# Tuning a minibinder against a glutathione peroxidase

The surface this binder covered was a patch of β-strands and neighboring loops, with exposed hydrophobic side chains, backbone available for hydrogen bonding, and several charged residues. It belongs to a glutathione peroxidase from an unclassified *Phenylobacterium*.

Target sequence: MSEETPPALPDRLSVDPNSPYYDADVLQRNVGVRFKGQDKTNVEEYCVSEGWVRLAVGNSKDRHGNALTMKLQGPVEPYYREG

Starting binder, a helical protein of 94 residues: GLEEEAEKIIEEQEESIKKALELAEKNPQVFKEFLEALLEENPEVFAENEEKAILLYKKIVKKFKLSEKEKKIFRRQIYKFLKENGLSFEKFLQ

Computed backbone of the complex, before any changes:
């Protein structure tokens, strides 16, 4: 069984398949996001250089199918989780 | 100051607040969930003292013209959050 070296984590990454920042290969590799020093499990999108995350709020969708999110400014540290 | 901090949060979250209120028309639980997230993710404003929480509450009520039902939900979530953080908020319960 060969192991592939994971790709470098992108500066900006989205879980939305319709986003230009969607990357299934990266997302399947158990990505974690630390925001303001706290691990967040509900991150829909992040950007390290601009310093923000977009967090999902609940499971509701608007009339266009978009999730309710909240965009927060602050330091962002994405990483690959173990396990 | 406190007013400037509250206005910044409102400006940053204006679209999200509008969306939460829109979705809450069909499912009021959405507004409750949104408020829980708003409070939890802005502890530097909401968890420091009750004055900041009261100020932000009043500004959101006014800007988005919240209904009496929405006001009750908001007050309850602020009370719950402040109590969990060891702050007293007795005036706000009235």
């Amino acid at each position: 069984m060969s192991e592939e070296t994971p790709p470098a984590l992108p500066d900006r990454l989205s879980v939305d398949p319709n986003s230009p920042y969607y990357d299934a290969d990266v997302l399947q590799r158990n990505v974690g996001v630390r925001f303001k020093g706290q691990d967040k499990t509900n991150v829909e999108e992040y950007c390290v250089s601009e310093g923000w995350v977009r967090l999902a709020v609940g499971n509701s969708k608007d009339r266009h199918g978009n999730a309710l999110t909240m965009k927060l400014q602050g330091p962002v540290e994405p990483y690959y989780r173990e396990g | 100051g406190l007013e400037e901090e509250a206005e910044k949060i409102i400006e940053e979250q204006e679209e999200s607040i509008k969306k939460a209120l829109e979705l809450a028309e069909k499912n009021p639980q959405v507004f409750k969930e949104f408020l829980e997230a708003l409070l939890e993710e802005n502890p530097e404003v909401f968890a420091e003292n009750e004055e900041k929480a009261i100020l932000l509450y009043k500004k959101i009520v006014k800007k988005f013209k919240l209904s009496e039902k929405e006001k009750k939900i908001f007050r309850r979530q602020i009370y719950k959050f402040l109590k969990e953080n060891g702050l007293s908020f007795e005036k706000f319960l009235q």

Every structure and outcome here reflects a computational prediction, and none was measured in a lab.

At the start, Gln13 and Ser16 on the binder's helix 1 hydrogen-bonded to the target backbone, while Lys19 paired with target Asp62. Helix 2 laid Phe34, Ala37 and Leu38 across target Val57, Leu68 and Met70. Binder Glu41 and Glu44 formed salt bridges with target Lys40 and Lys36, respectively. A script chose the mutations, applying each set to the running best.

## Step 1: K69R

K69R left the ranking about where it was and was not kept. On helix 5, neither lysine nor arginine made steady contact with the target. Elsewhere, binder Glu44 lost its salt bridge at no apparent cost.

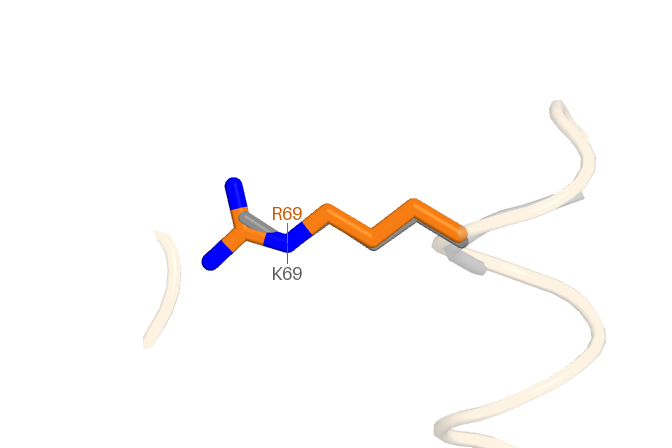
K69R, with the old side chain gray and the new one orange; target residues, blue when shown, are too distant to appear. Here and below, any dashes link polar atoms that lie close in one sampled model; a bond that most other predictions lack is treated as absent in the text.

## Step 2: S16E, E22L, N42S

Together, S16E, E22L and N42S made predicted binding far weaker, and the binder could not be placed reliably. Ser16 had bonded to the backbone of target Thr69, whereas binder Glu22 and Asn42 had little or no contact. A large, charged glutamate may fit poorly so near the strand, though it was not tested alone.

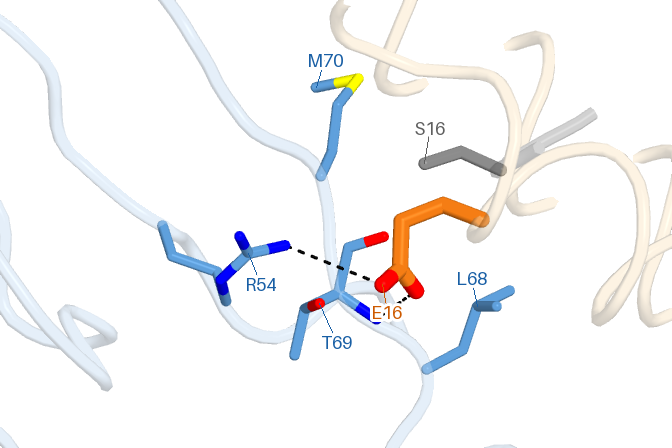
S16E beside target Arg54, Leu68, Thr69 and Met70.

## Step 3: E44I

E44I was computed to be neutral and was set aside. Isoleucine on helix 3 removed the salt bridge to target Lys36, suggesting that this pairing contributed little.

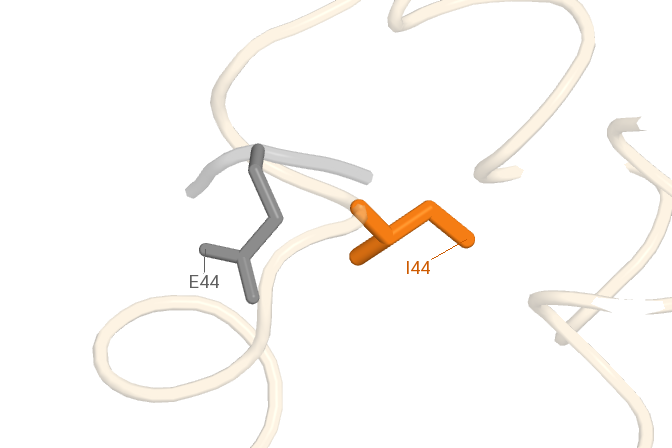
E44I, with the old binder laid onto the new pose and no target residue near enough to draw.

## Step 4: E12D, K19R, L38I

The combination of E12D, K19R and L38I ranked lower. Binder Glu12 had grazed target Gln73, Lys19 had paired with target Asp62, and Leu38 had rested against target Met70. The new pose was too uncertain to show which change mattered.

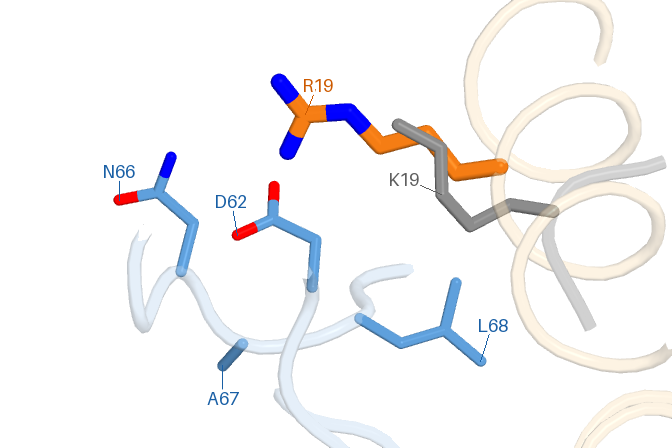
K19R near target Asp62, Asn66, Ala67 and Leu68.

## Step 5: Q13M, S16L, E33G

Q13M, S16L and E33G were predicted to weaken binding greatly, and no dependable pose emerged. Methionine and leucine cannot reproduce the side-chain hydrogen bonds to the backbone of target Lys71 and Thr69, a plausible cause. Binder Glu33 had only brushed the target, but glycine there might loosen helix 2.

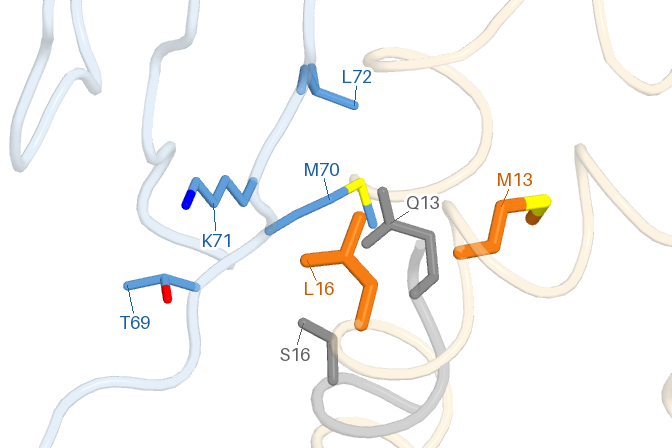
Q13M and S16L, laid onto the earlier design's pose, beside target Thr69, Met70, Lys71 and Leu72.

## Step 6: E22K

With E22K, predicted binding hardly changed, so glutamate stayed. This helix 1 position had no lasting target contact with either charge, although binder Ala37 gained one with target Met70.

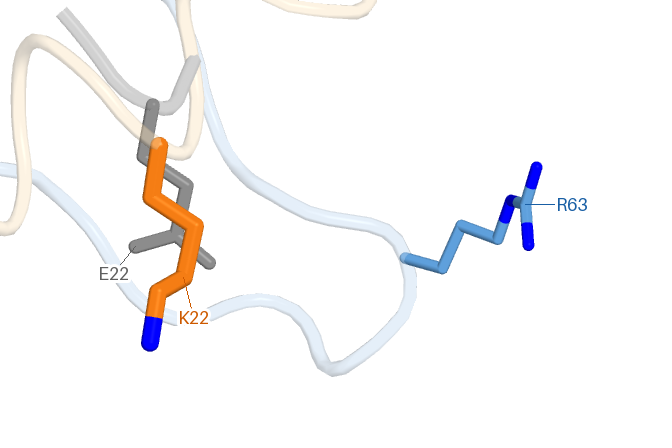
E22K near target Arg63.

## Step 7: Q13N

Q13N ranked higher and became the running best. Asparagine kept the hydrogen bond to the backbone of target Lys71, and binder Ala37 came against target Met70. That contact had also appeared in step 6 without benefit, so a likelier explanation is that the shorter amide gives up less flexibility to make the same bond.

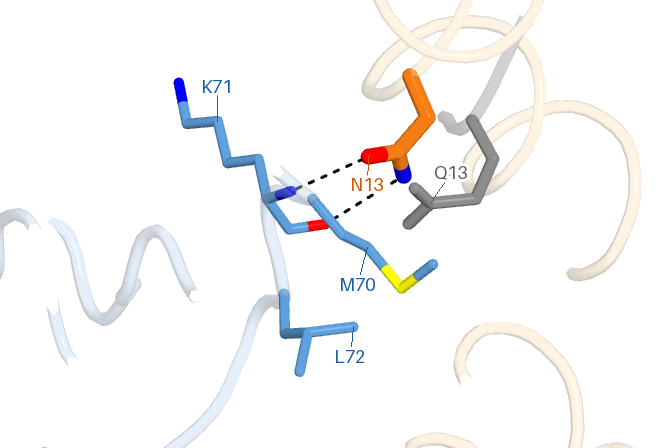
Q13N beside target Met70, Lys71 and Leu72.

## Step 8: L23K

L23K was computed to be unfavorable. Leucine on helix 1 had skimmed the target loop from Ser60 to Asp62. Lysine added a hydrogen bond to Ser60, but binder Lys19 lost its packing and salt bridge with Asp62. Another positive charge one helical turn away may have disturbed that pairing.

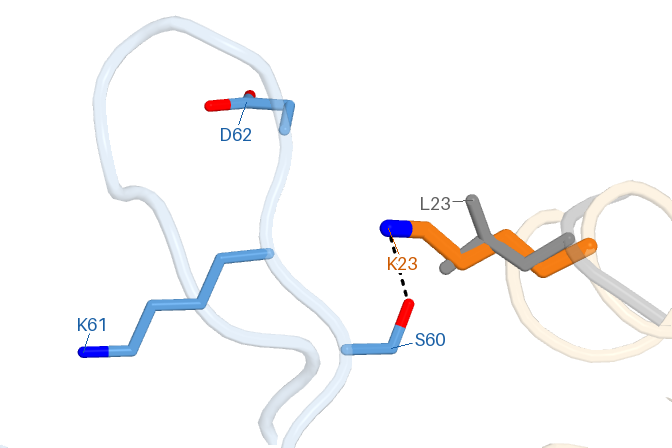
L23K beside target Ser60, Lys61 and Asp62.

## Step 9: K19V, L23Q, N42Q

Predicted binding was weaker with K19V, L23Q and N42Q. Val19 still touched target Asp62 and Leu68 but could not form a salt bridge, and binder Ala20 lost contact with Leu68. Gln23 bonded to the backbone of target Lys61, and the loop residue Gln42 met target Leu72. These gains apparently did not cover the losses.

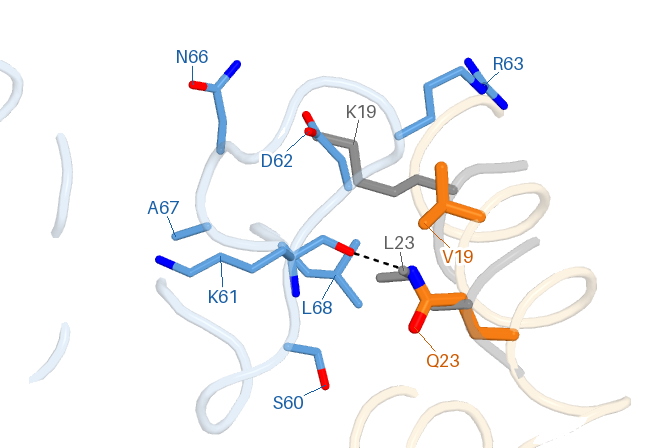
K19V and L23Q along the target loop, including Lys61, Asp62 and Leu68.

## Step 10: A37M

A37M was predicted to strengthen binding and was carried forward. Alanine on helix 2 had touched target Val57 and Met70; methionine also reached target Leu55, which binder Glu41 no longer contacted. The long, flexible, nonpolar side chain probably filled this hydrophobic patch more completely.

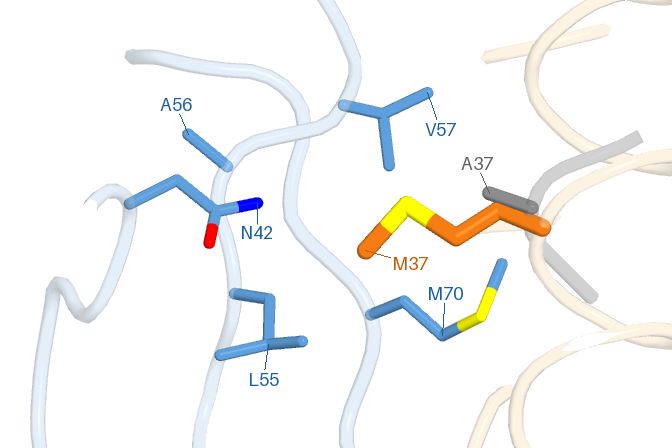
A37M among target Asn42, Leu55, Ala56, Val57 and Met70.

## Step 11: L55I

L55I ranked level with the running best and was dropped. The binder's own position 55, on helix 4, stayed off the interface with either side chain.

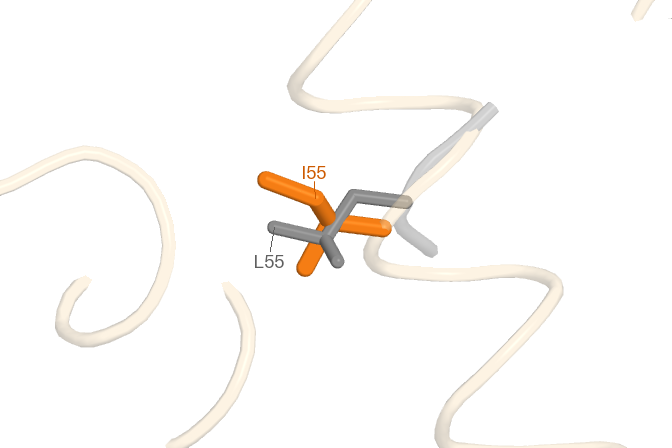
L55I, with no target residue close enough to show.

## Step 12: S16T, F34V, M37L

The variant carrying S16T, F34V and M37L ranked far lower. Thr16 preserved the bond to target Thr69 and added packing, while binder Asn13 and Glu33 also gained contacts. However, Val34 and Ala20 failed to reach target Leu68, and Leu37 lost target Leu55 and Val57. Thinner hydrophobic coverage is a likely cause, though no single mutation can be blamed.

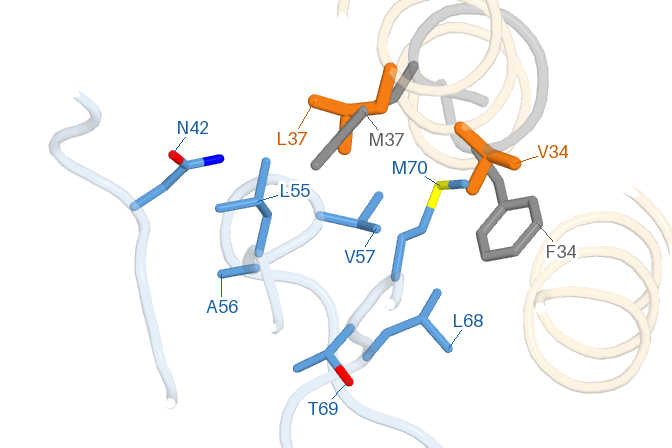
M37L and F34V facing target Leu55, Val57, Leu68 and Met70.

## Step 13: N13D, M37V, E41W

N13D, M37V and E41W were computed to be strongly unfavorable, leaving the binder's placement uncertain. Aspartate lacks the amide donor that may have bonded to target Lys71, valine lacks methionine's reach, and tryptophan cannot form the salt bridge with target Lys40. Any of these could have contributed.

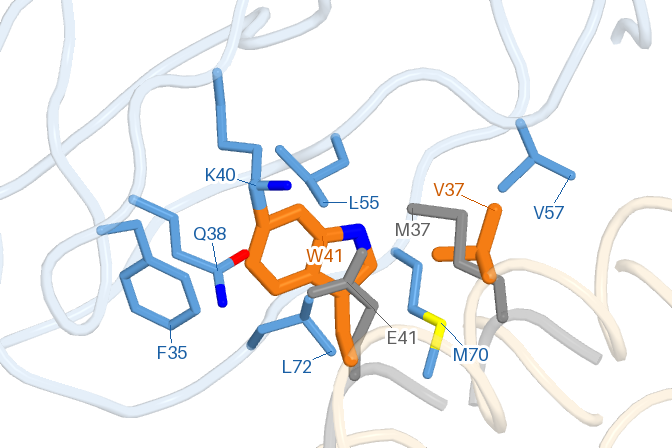
E41W and M37V near target Lys40, Leu55, Val57, Met70 and Leu72.

## Step 14: M37Y

M37Y made predicted binding much weaker. Tyrosine retained contact with target Val57 and Met70 and hydrogen-bonded to target Asn42, but lost target Leu55. Its rigid ring probably could not follow the surface as methionine had.

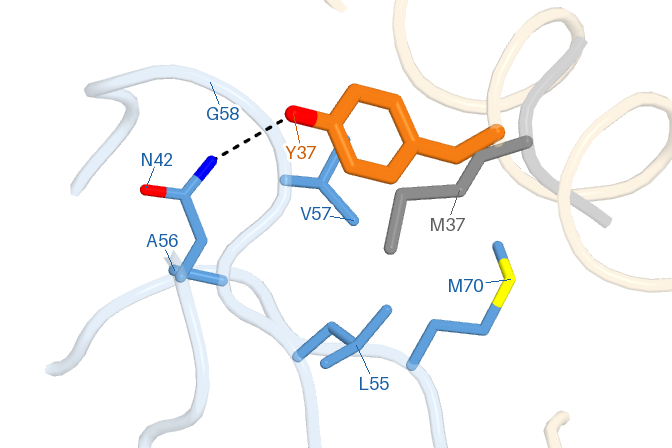
M37Y among target Asn42, Leu55, Val57 and Met70.

## Step 15: E12D, E15K, L23M

E12D, E15K and L23M, all on helix 1, ranked higher and joined the running best. Asp12 kept a hydrogen bond to target Gln73 while shifting its packing to target Lys71. Where Leu23 had touched target Leu68, Met23 lay along target Ser60, Lys61 and Asp62. Position 15 remained out of contact. A closer fit at 12 or 23 seems plausible, but their effects were not separated.

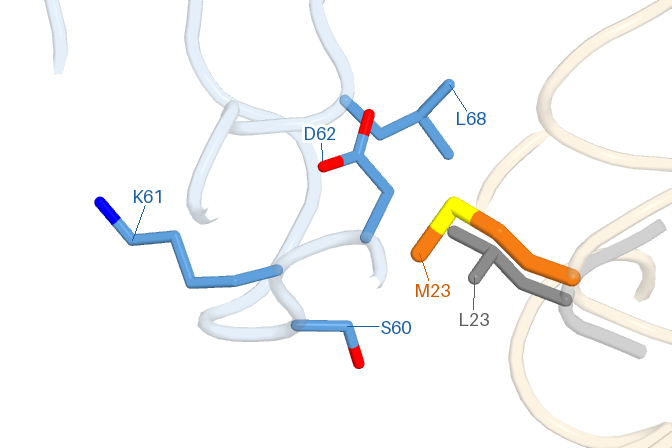
L23M beside target Ser60, Lys61, Asp62 and Leu68.

## Step 16: L66F, R75K, F89S

L66F, R75K and F89S were predicted to weaken binding. These positions, in a loop, helix 5 and helix 6, had no steady target contact before or after, and binder Asn13 even gained one with target Met70. The contacts do not explain the result.

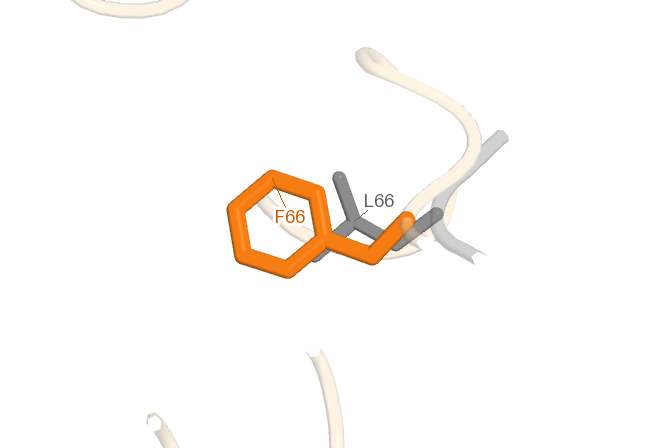
L66F, with no target residue within drawing range.

## Step 17: E4A, E44D, V45K

With E4A, E44D and V45K, the design ranked lower. The shorter Asp44 lost the salt bridge to target Lys36, while positions 4 and 45 stayed off the interface. Losing that bridge had been harmless in step 3, so an effect of Asp44 or Lys45 on helix 3 itself is possible.

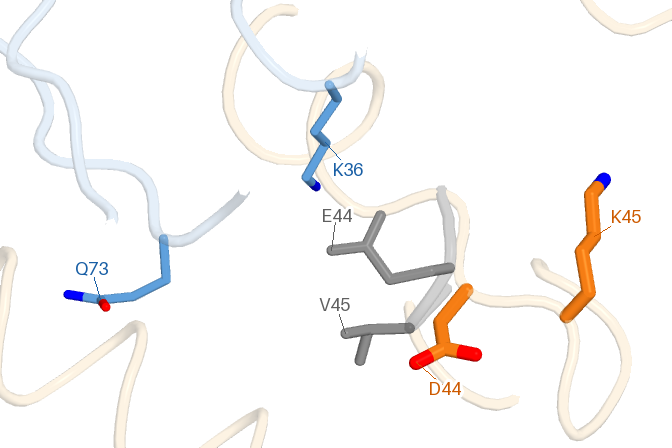
E44D and V45K with target Lys36 and Gln73.

## Step 18: N13Q, M23L, K26G

Predicted binding fell sharply with N13Q, M23L and K26G. Gln13 still bonded to target Lys71, but Leu23 missed target Ser60, Asp12 lost its target contacts, and Ser16 lost its bond to target Thr69. Undoing step 7 probably contributed, and Gly26, although outside the interface, may have destabilized helix 1.

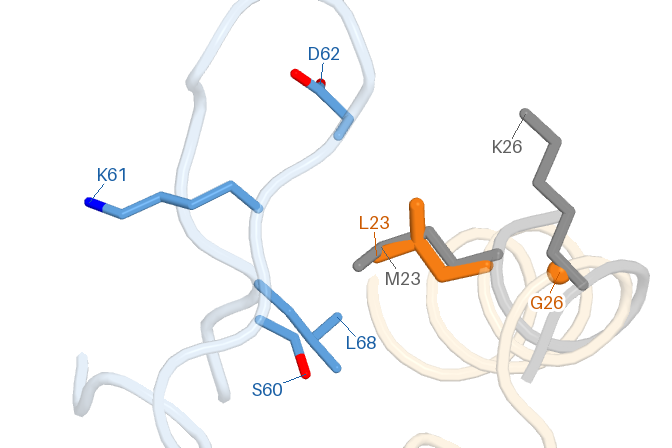
M23L and K26G near target Ser60, Lys61, Asp62 and Leu68.

## Step 19: E4A

E4A alone made little difference to the ranking and was not retained. Neither side chain engaged the target from the start of helix 1. This points toward E44D, V45K or both as the source of step 17's decline.

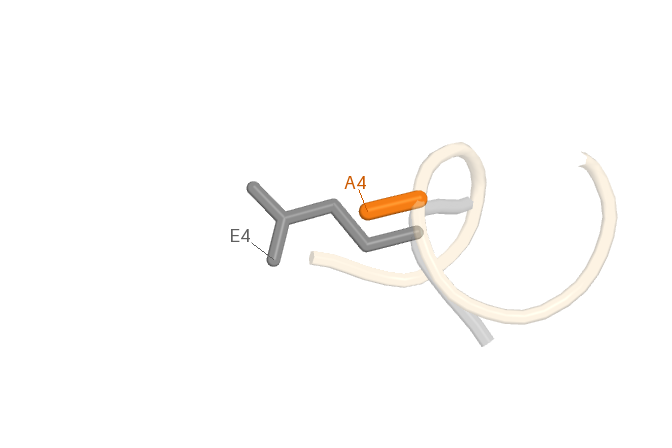
E4A, with no target residue near enough to appear.

## What this target wants from a binder

The overall best was the design from step 15, which carried E12D, Q13N, E15K, L23M and A37M. It ranked far higher than the start and had a confidently predicted interface.

Final sequence: GLEEEAEKIIEDNEKSIKKALEMAEKNPQVFKEFLEMLLEENPEVFAENEEKAILLYKKIVKKFKLSEKEKKIFRRQIYKFLKENGLSFEKFLQ

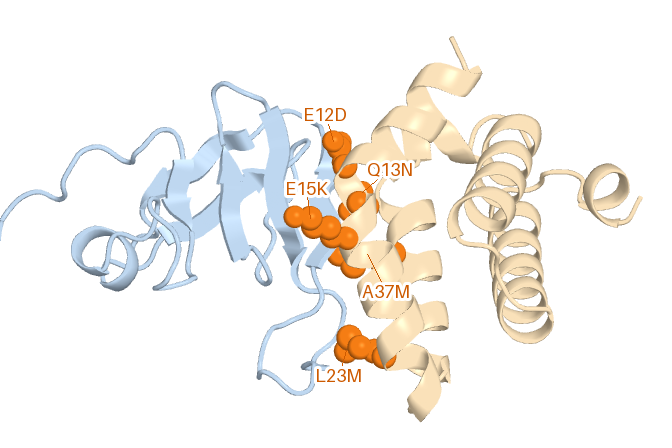
The final complex, with the target pale blue, the binder pale orange and side chains changed from the start as orange spheres.

Along the target strand, the predictions favor short polar side chains: binder Asn13 and Ser16 bonding to the backbone of target Lys71 and Thr69, with Asp12 meeting target Gln73. At the target loop, they favor Lys19 paired with target Asp62, accompanied by nonpolar Ala20 and Met23. Asp12 and Met23 were supported only as part of a group.

Over target Leu55, Val57, Leu68 and Met70, the predictions favor broad hydrophobic coverage from binder Phe34, Met37 and Leu38. Flexible methionine at 37 outranked both alanine and tyrosine. Binder Glu41 supplied a negative charge for target Lys40, while the Glu44 salt bridge appeared dispensable.

The predictions disfavored variants that put bulky residues at 16, removed the amide at 13, broke the Lys19 salt bridge, shortened the hydrophobic side chains or placed glycine in the contacting helices, though most of that evidence came from combined mutations. An added hydrogen bond did not rescue variants that gave up existing packing or charge pairing.